Student: Which surface of the target does this nanobody cover? The target is a group-specific protein from Bacillaceae.

Target sequence: MKIYVFTITNGITGVVNGVVFVEHEWEVTCRLADYYSSTEDELIADGGLTYREIDNLEQLRDLSNNTDVIAFM

Starting nanobody: QWQLVESGGGLVQAGGSLRLSCTASGFDVSKYPMGWYRQTAGNEREWVAFIDYDGKLSYADSVKGRFTISRDNAKNTVYLQMNSLKPEDTAVYYCAAHIITSNGGERTVSIYWGQGTPVTVSS

Predicted complex (target, then binder):
């Protein structure tokens, strides 16, 4: 299982920050598109989706109500 | 210079099977996450299945147990075996490659699309 911190900057939901748990990196875009009821093209347009891998949740000290935490099993 | 060419689409009765092929040129399919997507009339493209360079697989819930993605590196080709087809599987099927770029650990994605192959499943 891998952990990615992501930011979405587009017109779908405004600016969204979140954490997604996936088995493989290629799942990030397709799983997030499904979660936000969007398409991968809309999500990635103009660099609207960025993400980086983290080792564990302790690297995230400021989880807030505005941070989406998403797991796919 | 890159090219993805899909083939194998057509008309099939519900419950039937089709095998789609996607042959690449200009790059090696074993070096990128490769996937199949589909698009129904009036809707946006949705992902169906992925295979990565290690051969690990992922499927959309709607096709699990019915569709199988595979790869033949010698032919530079990715396949989608579609079994137990339903009328709702009617769509144009696209092959795609994910291009993941990393800059200082921050990742972005681009998708390279094929031209599509139409599949019609009659009731």
């Amino acid at each position: 299982m891998k952990i990615y911190v992501f930011t979405i900057t587009n017109g779908i939901t405004g600016v969204v920050n979140g954490v997604v748990f996936v088995e493989h990196e290629w799942e990030v875009t397709c799983r997030l598109a499904d979660y936000y009821s969007s398409t991968e093209d809309e999500l990635i347009a103009d660099g609207g989706l960025t993400y980086r891998e983290i080792d564990n949740l302790e690297q995230l000290r400021d989880l807030s109500n505005n941070t989406d935490v998403i797991a796919f099993m | 210079q890159w090219q993805l060419v899909e083939s194998g689409g057509g008309l099939v009765q519900a419950g039937g099977s089709l095998r789609l092929s996607c042959t690449a040129s200009g790059f090696d399919v074993s070096k990128y996450p490769m996937g199949w997507y589909r698009q129904t009339a009036g809707n946006e493209r949705e992902w169906v299945a992925f295979i990565d360079y290690d051969g690990k697989l992922s499927y959309a819930d709607s096709v699990k147990g019915r569709f199988t993605i595979s790869r033949d590196n010698a032919k530079n080709t990715v396949y989608l075996q579609m079994n137990s087809l339903k009328p709702e599987d009617t769509a144009v099927y696209y092959c795609a490659a994910h291009i993941i770029t990393s800059n200082g650990g921050e990742r972005t994605v681009s998708i390279y699309w094929g031209q599509g192959t139409p599949v019609t499943v009659s009731s």

Tutor: It covers helices bearing Glu25, Trp26, Thr29, Glu40 and Asp41, and a strand from Leu49 to Arg52. Numbering is sequential along each chain. All structures and binding effects here are computed guesses, presumably reasonable but not measured.

Student: If we mutate the binder's serine 58 to valine and arginine 107 to leucine, do we lose affinity?

Tutor: Yes, predicted affinity falls sharply. In the starting design, our baseline, Ser58 in CDR2 hydrogen-bonds to target Trp26. Arg107 in CDR3 forms a salt bridge with target Glu25 and pairs backbones with target Tyr51. The variant has no reliable placement, and neither mutation can be singled out.

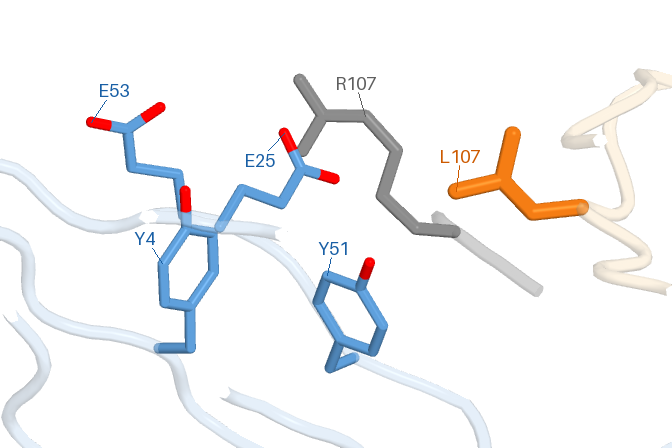
Arginine 107 to leucine, overlaid on the baseline near target Glu25 and Tyr51, with the old side chain gray, the new orange and target residues blue. Each close-up shows one of several predicted models, with close polar atoms joined by dashes; only those that persist from model to model count as bonds in the text.

Student: What happens if we go with aspartate 52 to leucine and arginine 107 to tyrosine?

Tutor: Modelled binding gets much weaker, with no dependable pose. Asp52 in CDR2 originally rests against target Trp26, and Arg107 supplies the charge facing target Glu25. Either loss could matter.

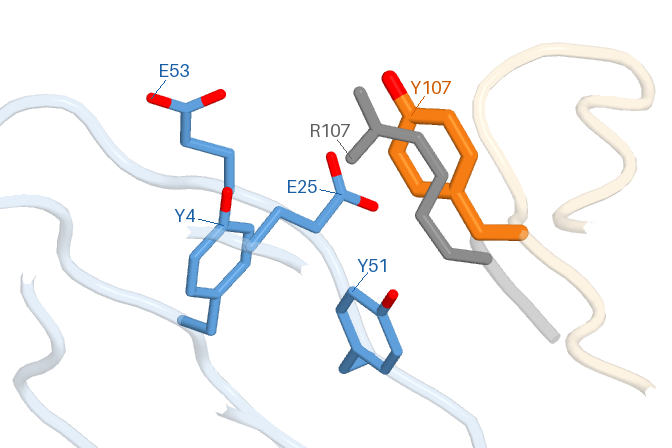
Arginine 107 to tyrosine, overlaid near target Glu25 and Tyr51.

Student: Does arginine 107 to lysine weaken or strengthen the association?

Tutor: Neither, in the prediction, so the baseline stays. Lysine keeps the salt bridge to target Glu25 and the backbone bond to Tyr51, suggesting that another flexible cation serves equally well.

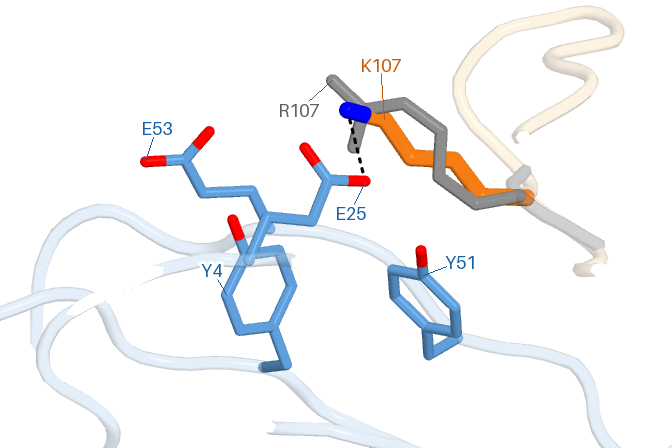
Arginine 107 to lysine, beside target Glu25 and Tyr51.

Student: Is arginine 107 to tyrosine alone expected to keep, gain or lose binding?

Tutor: It is likely to lose a great deal. This mutation by itself leaves the pose uncertain, perhaps because a bulky, neutral ring is a poor partner for target Glu25.

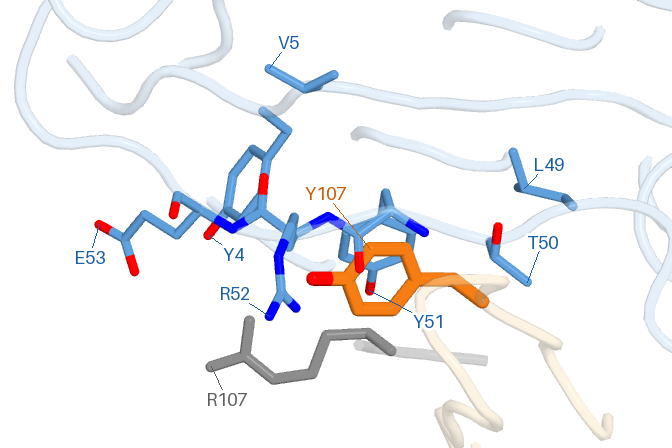
Arginine 107 to tyrosine, overlaid near target Thr50, Tyr51 and Arg52.

Student: What is your verdict on valine 109 to leucine: help, hindrance or neither?

Tutor: A predicted hindrance. Val109 in CDR3 nestles against target Thr29 and Tyr51. Leucine trades Tyr51 for target Ile44, and binder Trp113 loses its hydrogen bond to target Asp41. The longer side chain may disturb a close fit.

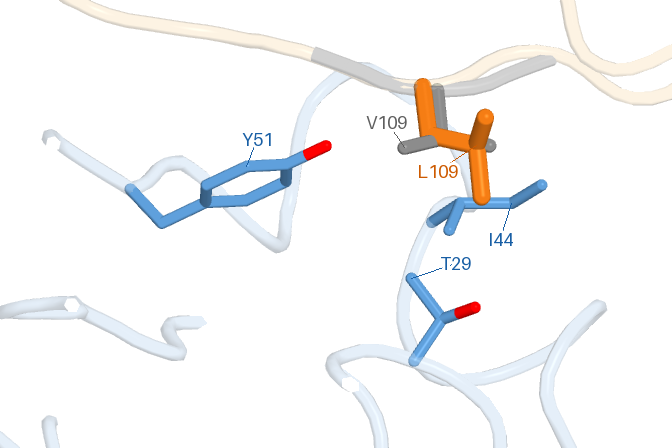
Valine 109 to leucine, among target Thr29, Ile44 and Tyr51.

Student: Is the binder worse than the baseline after isoleucine 100 to lysine, arginine 107 to serine and valine 109 to methionine?

Tutor: Yes, it is predicted to bind worse. Lys100 in CDR3 forms a salt bridge with target Glu25, which isoleucine only leans on. Ser107 loses its own bridge but keeps the backbone bond, while Met109 loses target Tyr51. Their separate effects are unresolved.

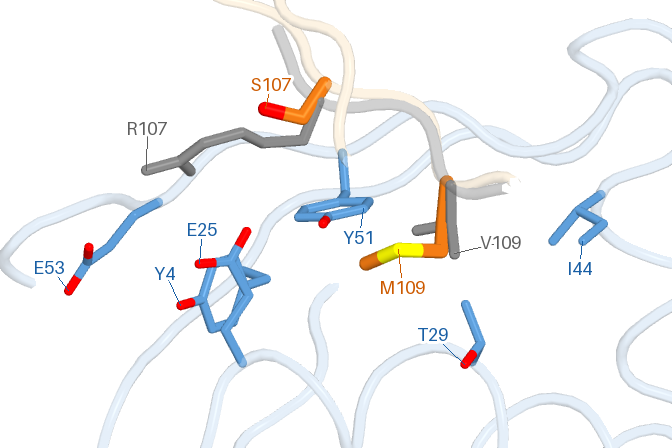
Arginine 107 to serine and valine 109 to methionine, near target Glu25, Thr29 and Tyr51.

Student: If we change proline 33 to tryptophan and glycine 105 to glutamine, do we lose affinity?

Tutor: Yes, computed affinity drops steeply, and no trustworthy pose emerges. Pro33 in CDR1 lies against target Trp26, while Gly105 in CDR3 grazes target Tyr51 and Arg52. Tryptophan might crowd Trp26, but this trial doesn't isolate it.

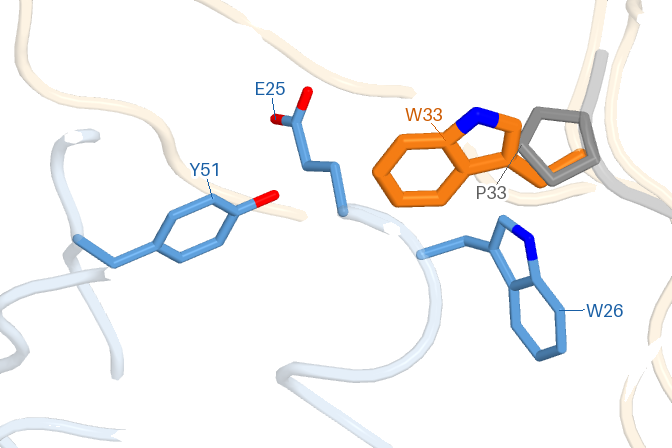
Proline 33 to tryptophan, near target Glu25 and Trp26.

Student: What happens with just glycine 105 to tyrosine?

Tutor: Predicted binding is roughly unchanged, so glycine stays. The ring meets target Arg52, but binder Glu106 loses its hydrogen bond to target Thr50, possibly an even trade.

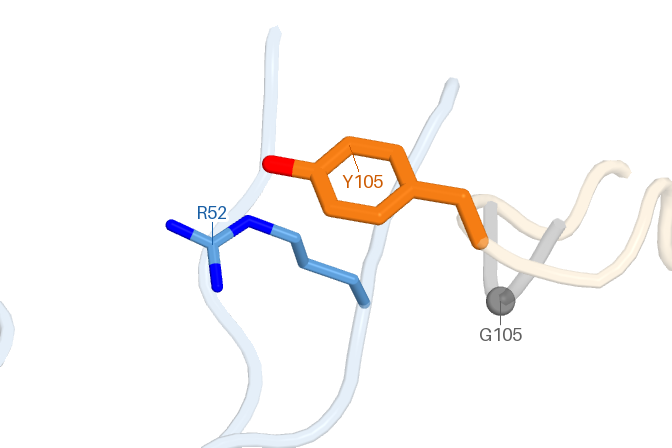
Glycine 105 to tyrosine, beside target Arg52.

Student: Do proline 33 to isoleucine and threonine 108 to tyrosine weaken or strengthen the association?

Tutor: They weaken it greatly in the prediction. Both add bulk, one beside target Trp26, the other where CDR3 skims target Leu49 and Thr50. Without a credible pose, contacts cannot tell us why.

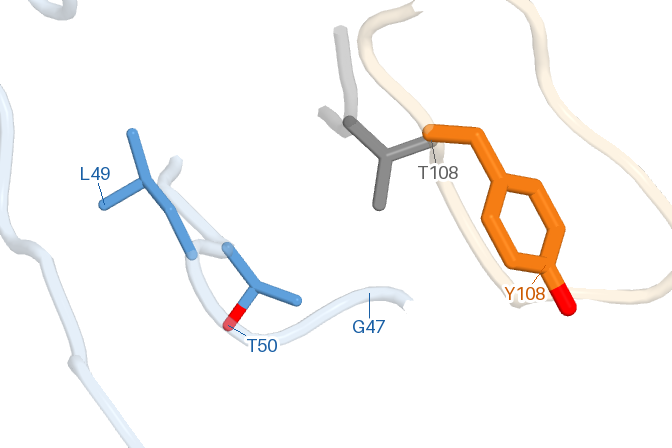
Threonine 108 to tyrosine, overlaid near target Leu49 and Thr50.

Student: Should lysine 56 to valine with histidine 98 to tryptophan keep, gain or lose binding?

Tutor: A large loss is expected, with the placement unresolved. Lys56 in CDR2 originally touches target His24 and Trp26. His98 in CDR3 only brushes target Trp26, Thr29 and Glu40, yet tryptophan may be too big there.

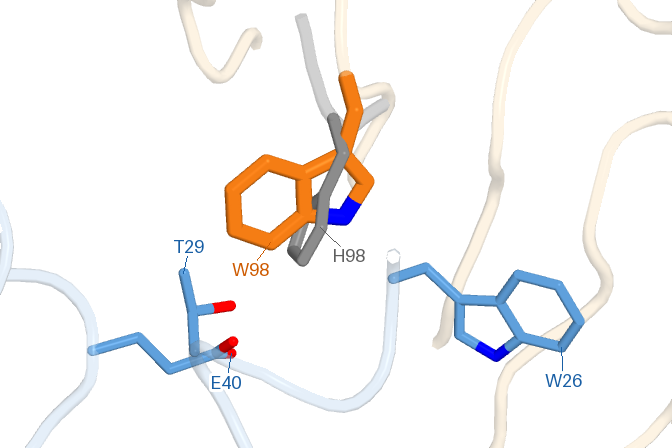
Histidine 98 to tryptophan, overlaid near target Trp26, Thr29 and Glu40.

Student: Is lysine 56 to valine with arginine 107 to tyrosine a help, a hindrance or neither?

Tutor: A severe hindrance, as modelled, again without a settled pose. Tyr107 removes the bridge to target Glu25 and is damaging alone, so we learn little about Val56.

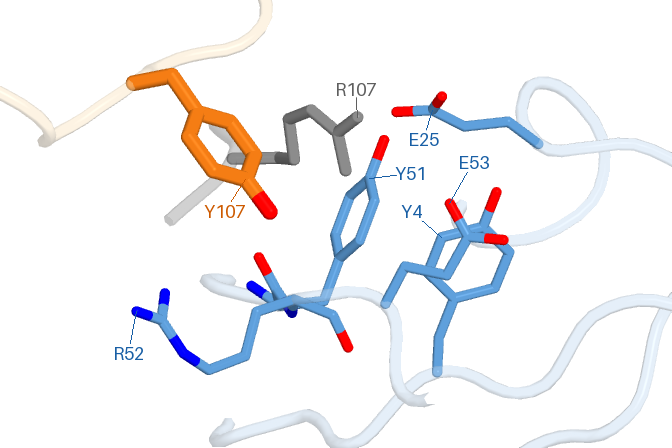
Arginine 107 to tyrosine, overlaid near target Glu25, Tyr51 and Arg52.

Student: Is the binder worse after proline 33 to aspartate, glutamate 106 to isoleucine and arginine 107 to histidine?

Tutor: No, it is predicted to bind better, and all three enter the baseline. Asp33 still touches target Trp26. Ile106 gives up the hydrogen bond to target Thr50 but lies against both Thr50 and Arg52. His107 hydrogen-bonds to target Glu25 in place of the salt bridge and keeps the backbone pairing. Binder Trp47 and His98 also settle onto Trp26 as Asp52 shifts to target His24. No single mutation can take the credit.

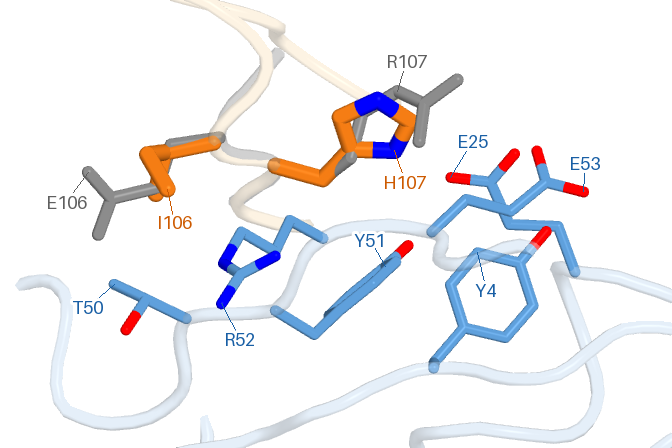
Arginine 107 to histidine and glutamate 106 to isoleucine, near target Glu25, Thr50, Tyr51 and Arg52.

Student: If we now mutate isoleucine 100 to valine, do we lose affinity?

Tutor: No, the prediction is a gain, and valine joins the baseline. The smaller side chain still touches target Glu25, while binder Arg45 loses its salt bridge to target Asp41. These contacts don't explain the improvement.

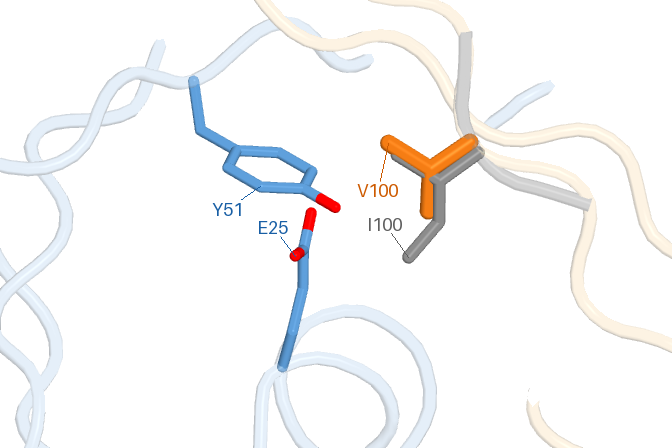
Isoleucine 100 to valine, near target Glu25 and Tyr51.

Student: What happens with lysine 56 to aspartate and histidine 98 to lysine?

Tutor: Modelled binding improves, and both are carried forward. Like histidine, Lys98 rests on target Trp26, but it adds hydrogen bonds to that residue's backbone and to target Thr29, plus a salt bridge with target Glu40. Asp56 largely lets go of target His24. Lysine's reach and charge plausibly help at 98, though the mutations aren't separated.

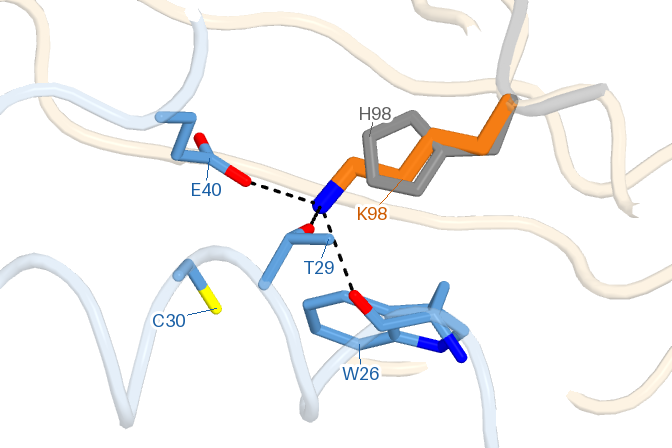
Histidine 98 to lysine, among target Trp26, Thr29 and Glu40.

Student: Does valine 109 to aspartate weaken or strengthen the association?

Tutor: It is expected to weaken it drastically, leaving no convincing pose. Burying a charge where valine meets target Thr29 and Tyr51, near acidic Glu25, is probably costly.

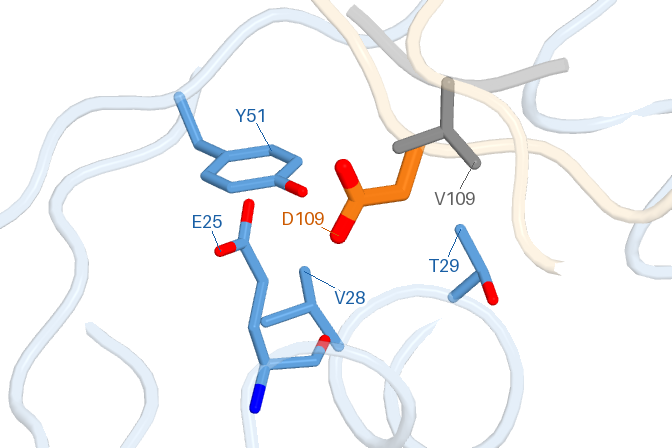
Valine 109 to aspartate, overlaid near target Glu25, Thr29 and Tyr51.

Student: Is serine 30 to arginine expected to keep, gain or lose binding?

Tutor: It is likely to keep it, and the baseline stands. Neither side chain at this CDR1 position makes lasting contact with the target.

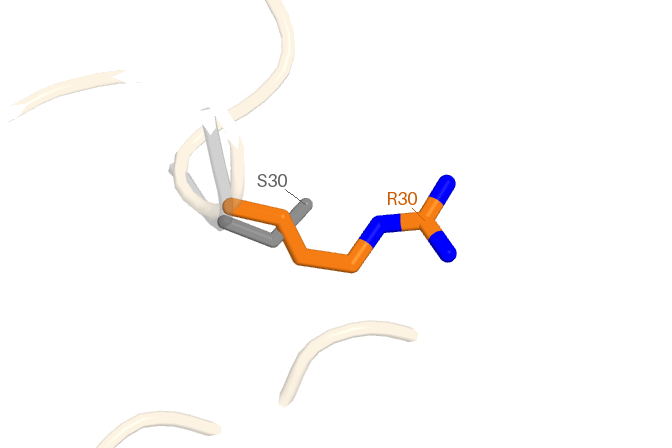
Serine 30 to arginine, with no target residue close enough to draw.

Student: And your verdict on phenylalanine 50 to leucine with aspartate 52 to isoleucine?

Tutor: A computed hindrance. Leu50 in CDR2 keeps contact with target Trp26 and adds His24, while position 52 remains marginal. Binder Ser58 loses its contact with Trp26. An aromatic ring may cover that tryptophan better, although either mutation could be responsible.

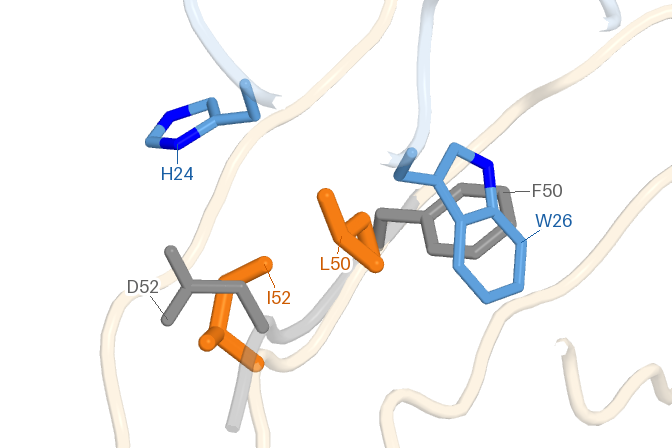
Phenylalanine 50 to leucine and aspartate 52 to isoleucine, near target His24 and Trp26.

Student: Which design comes out best?

Tutor: The baseline carrying Asp33, Asp56, Lys98, Val100, Ile106 and His107. It is predicted to bind far better than the start, with a confidently modelled interface.

Final sequence: QWQLVESGGGLVQAGGSLRLSCTASGFDVSKYDMGWYRQTAGNEREWVAFIDYDGDLSYADSVKGRFTISRDNAKNTVYLQMNSLKPEDTAVYYCAAKIVTSNGGIHTVSIYWGQGTPVTVSS

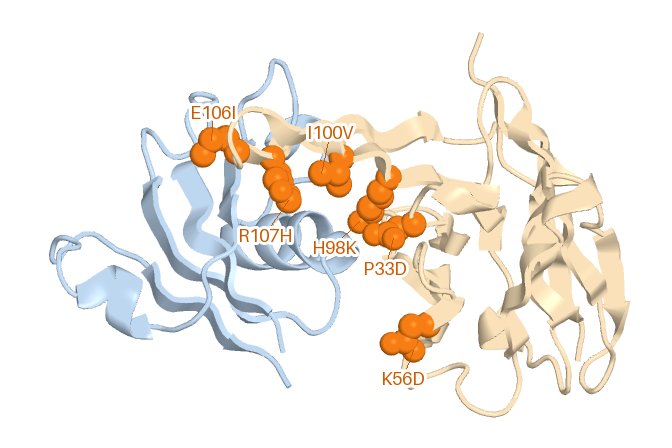
The final complex, with the target pale blue, the binder pale orange and mutated side chains as orange spheres.

Student: So what does this target want from a binder?

Tutor: The predictions favor surrounding target Trp26, here with binder Asp33, Ser58 and the aromatic Trp47 and Phe50. They favor hydrogen-bond donors facing the target's acids: Lys98 and Tyr37 for Glu40, Trp113 for Asp41, and histidine, arginine or lysine at 107 for Glu25. Along the target strand, the best design pairs the backbone of 107 with Tyr51, flanked by nonpolar Ile106 and compact Val109.

They disfavor tyrosine at binder position 107 and leucine or aspartate at 109. Large hydrophobic residues at 33, tryptophan at 98 and leucine at 50 also look risky, though that evidence comes only from combined mutations.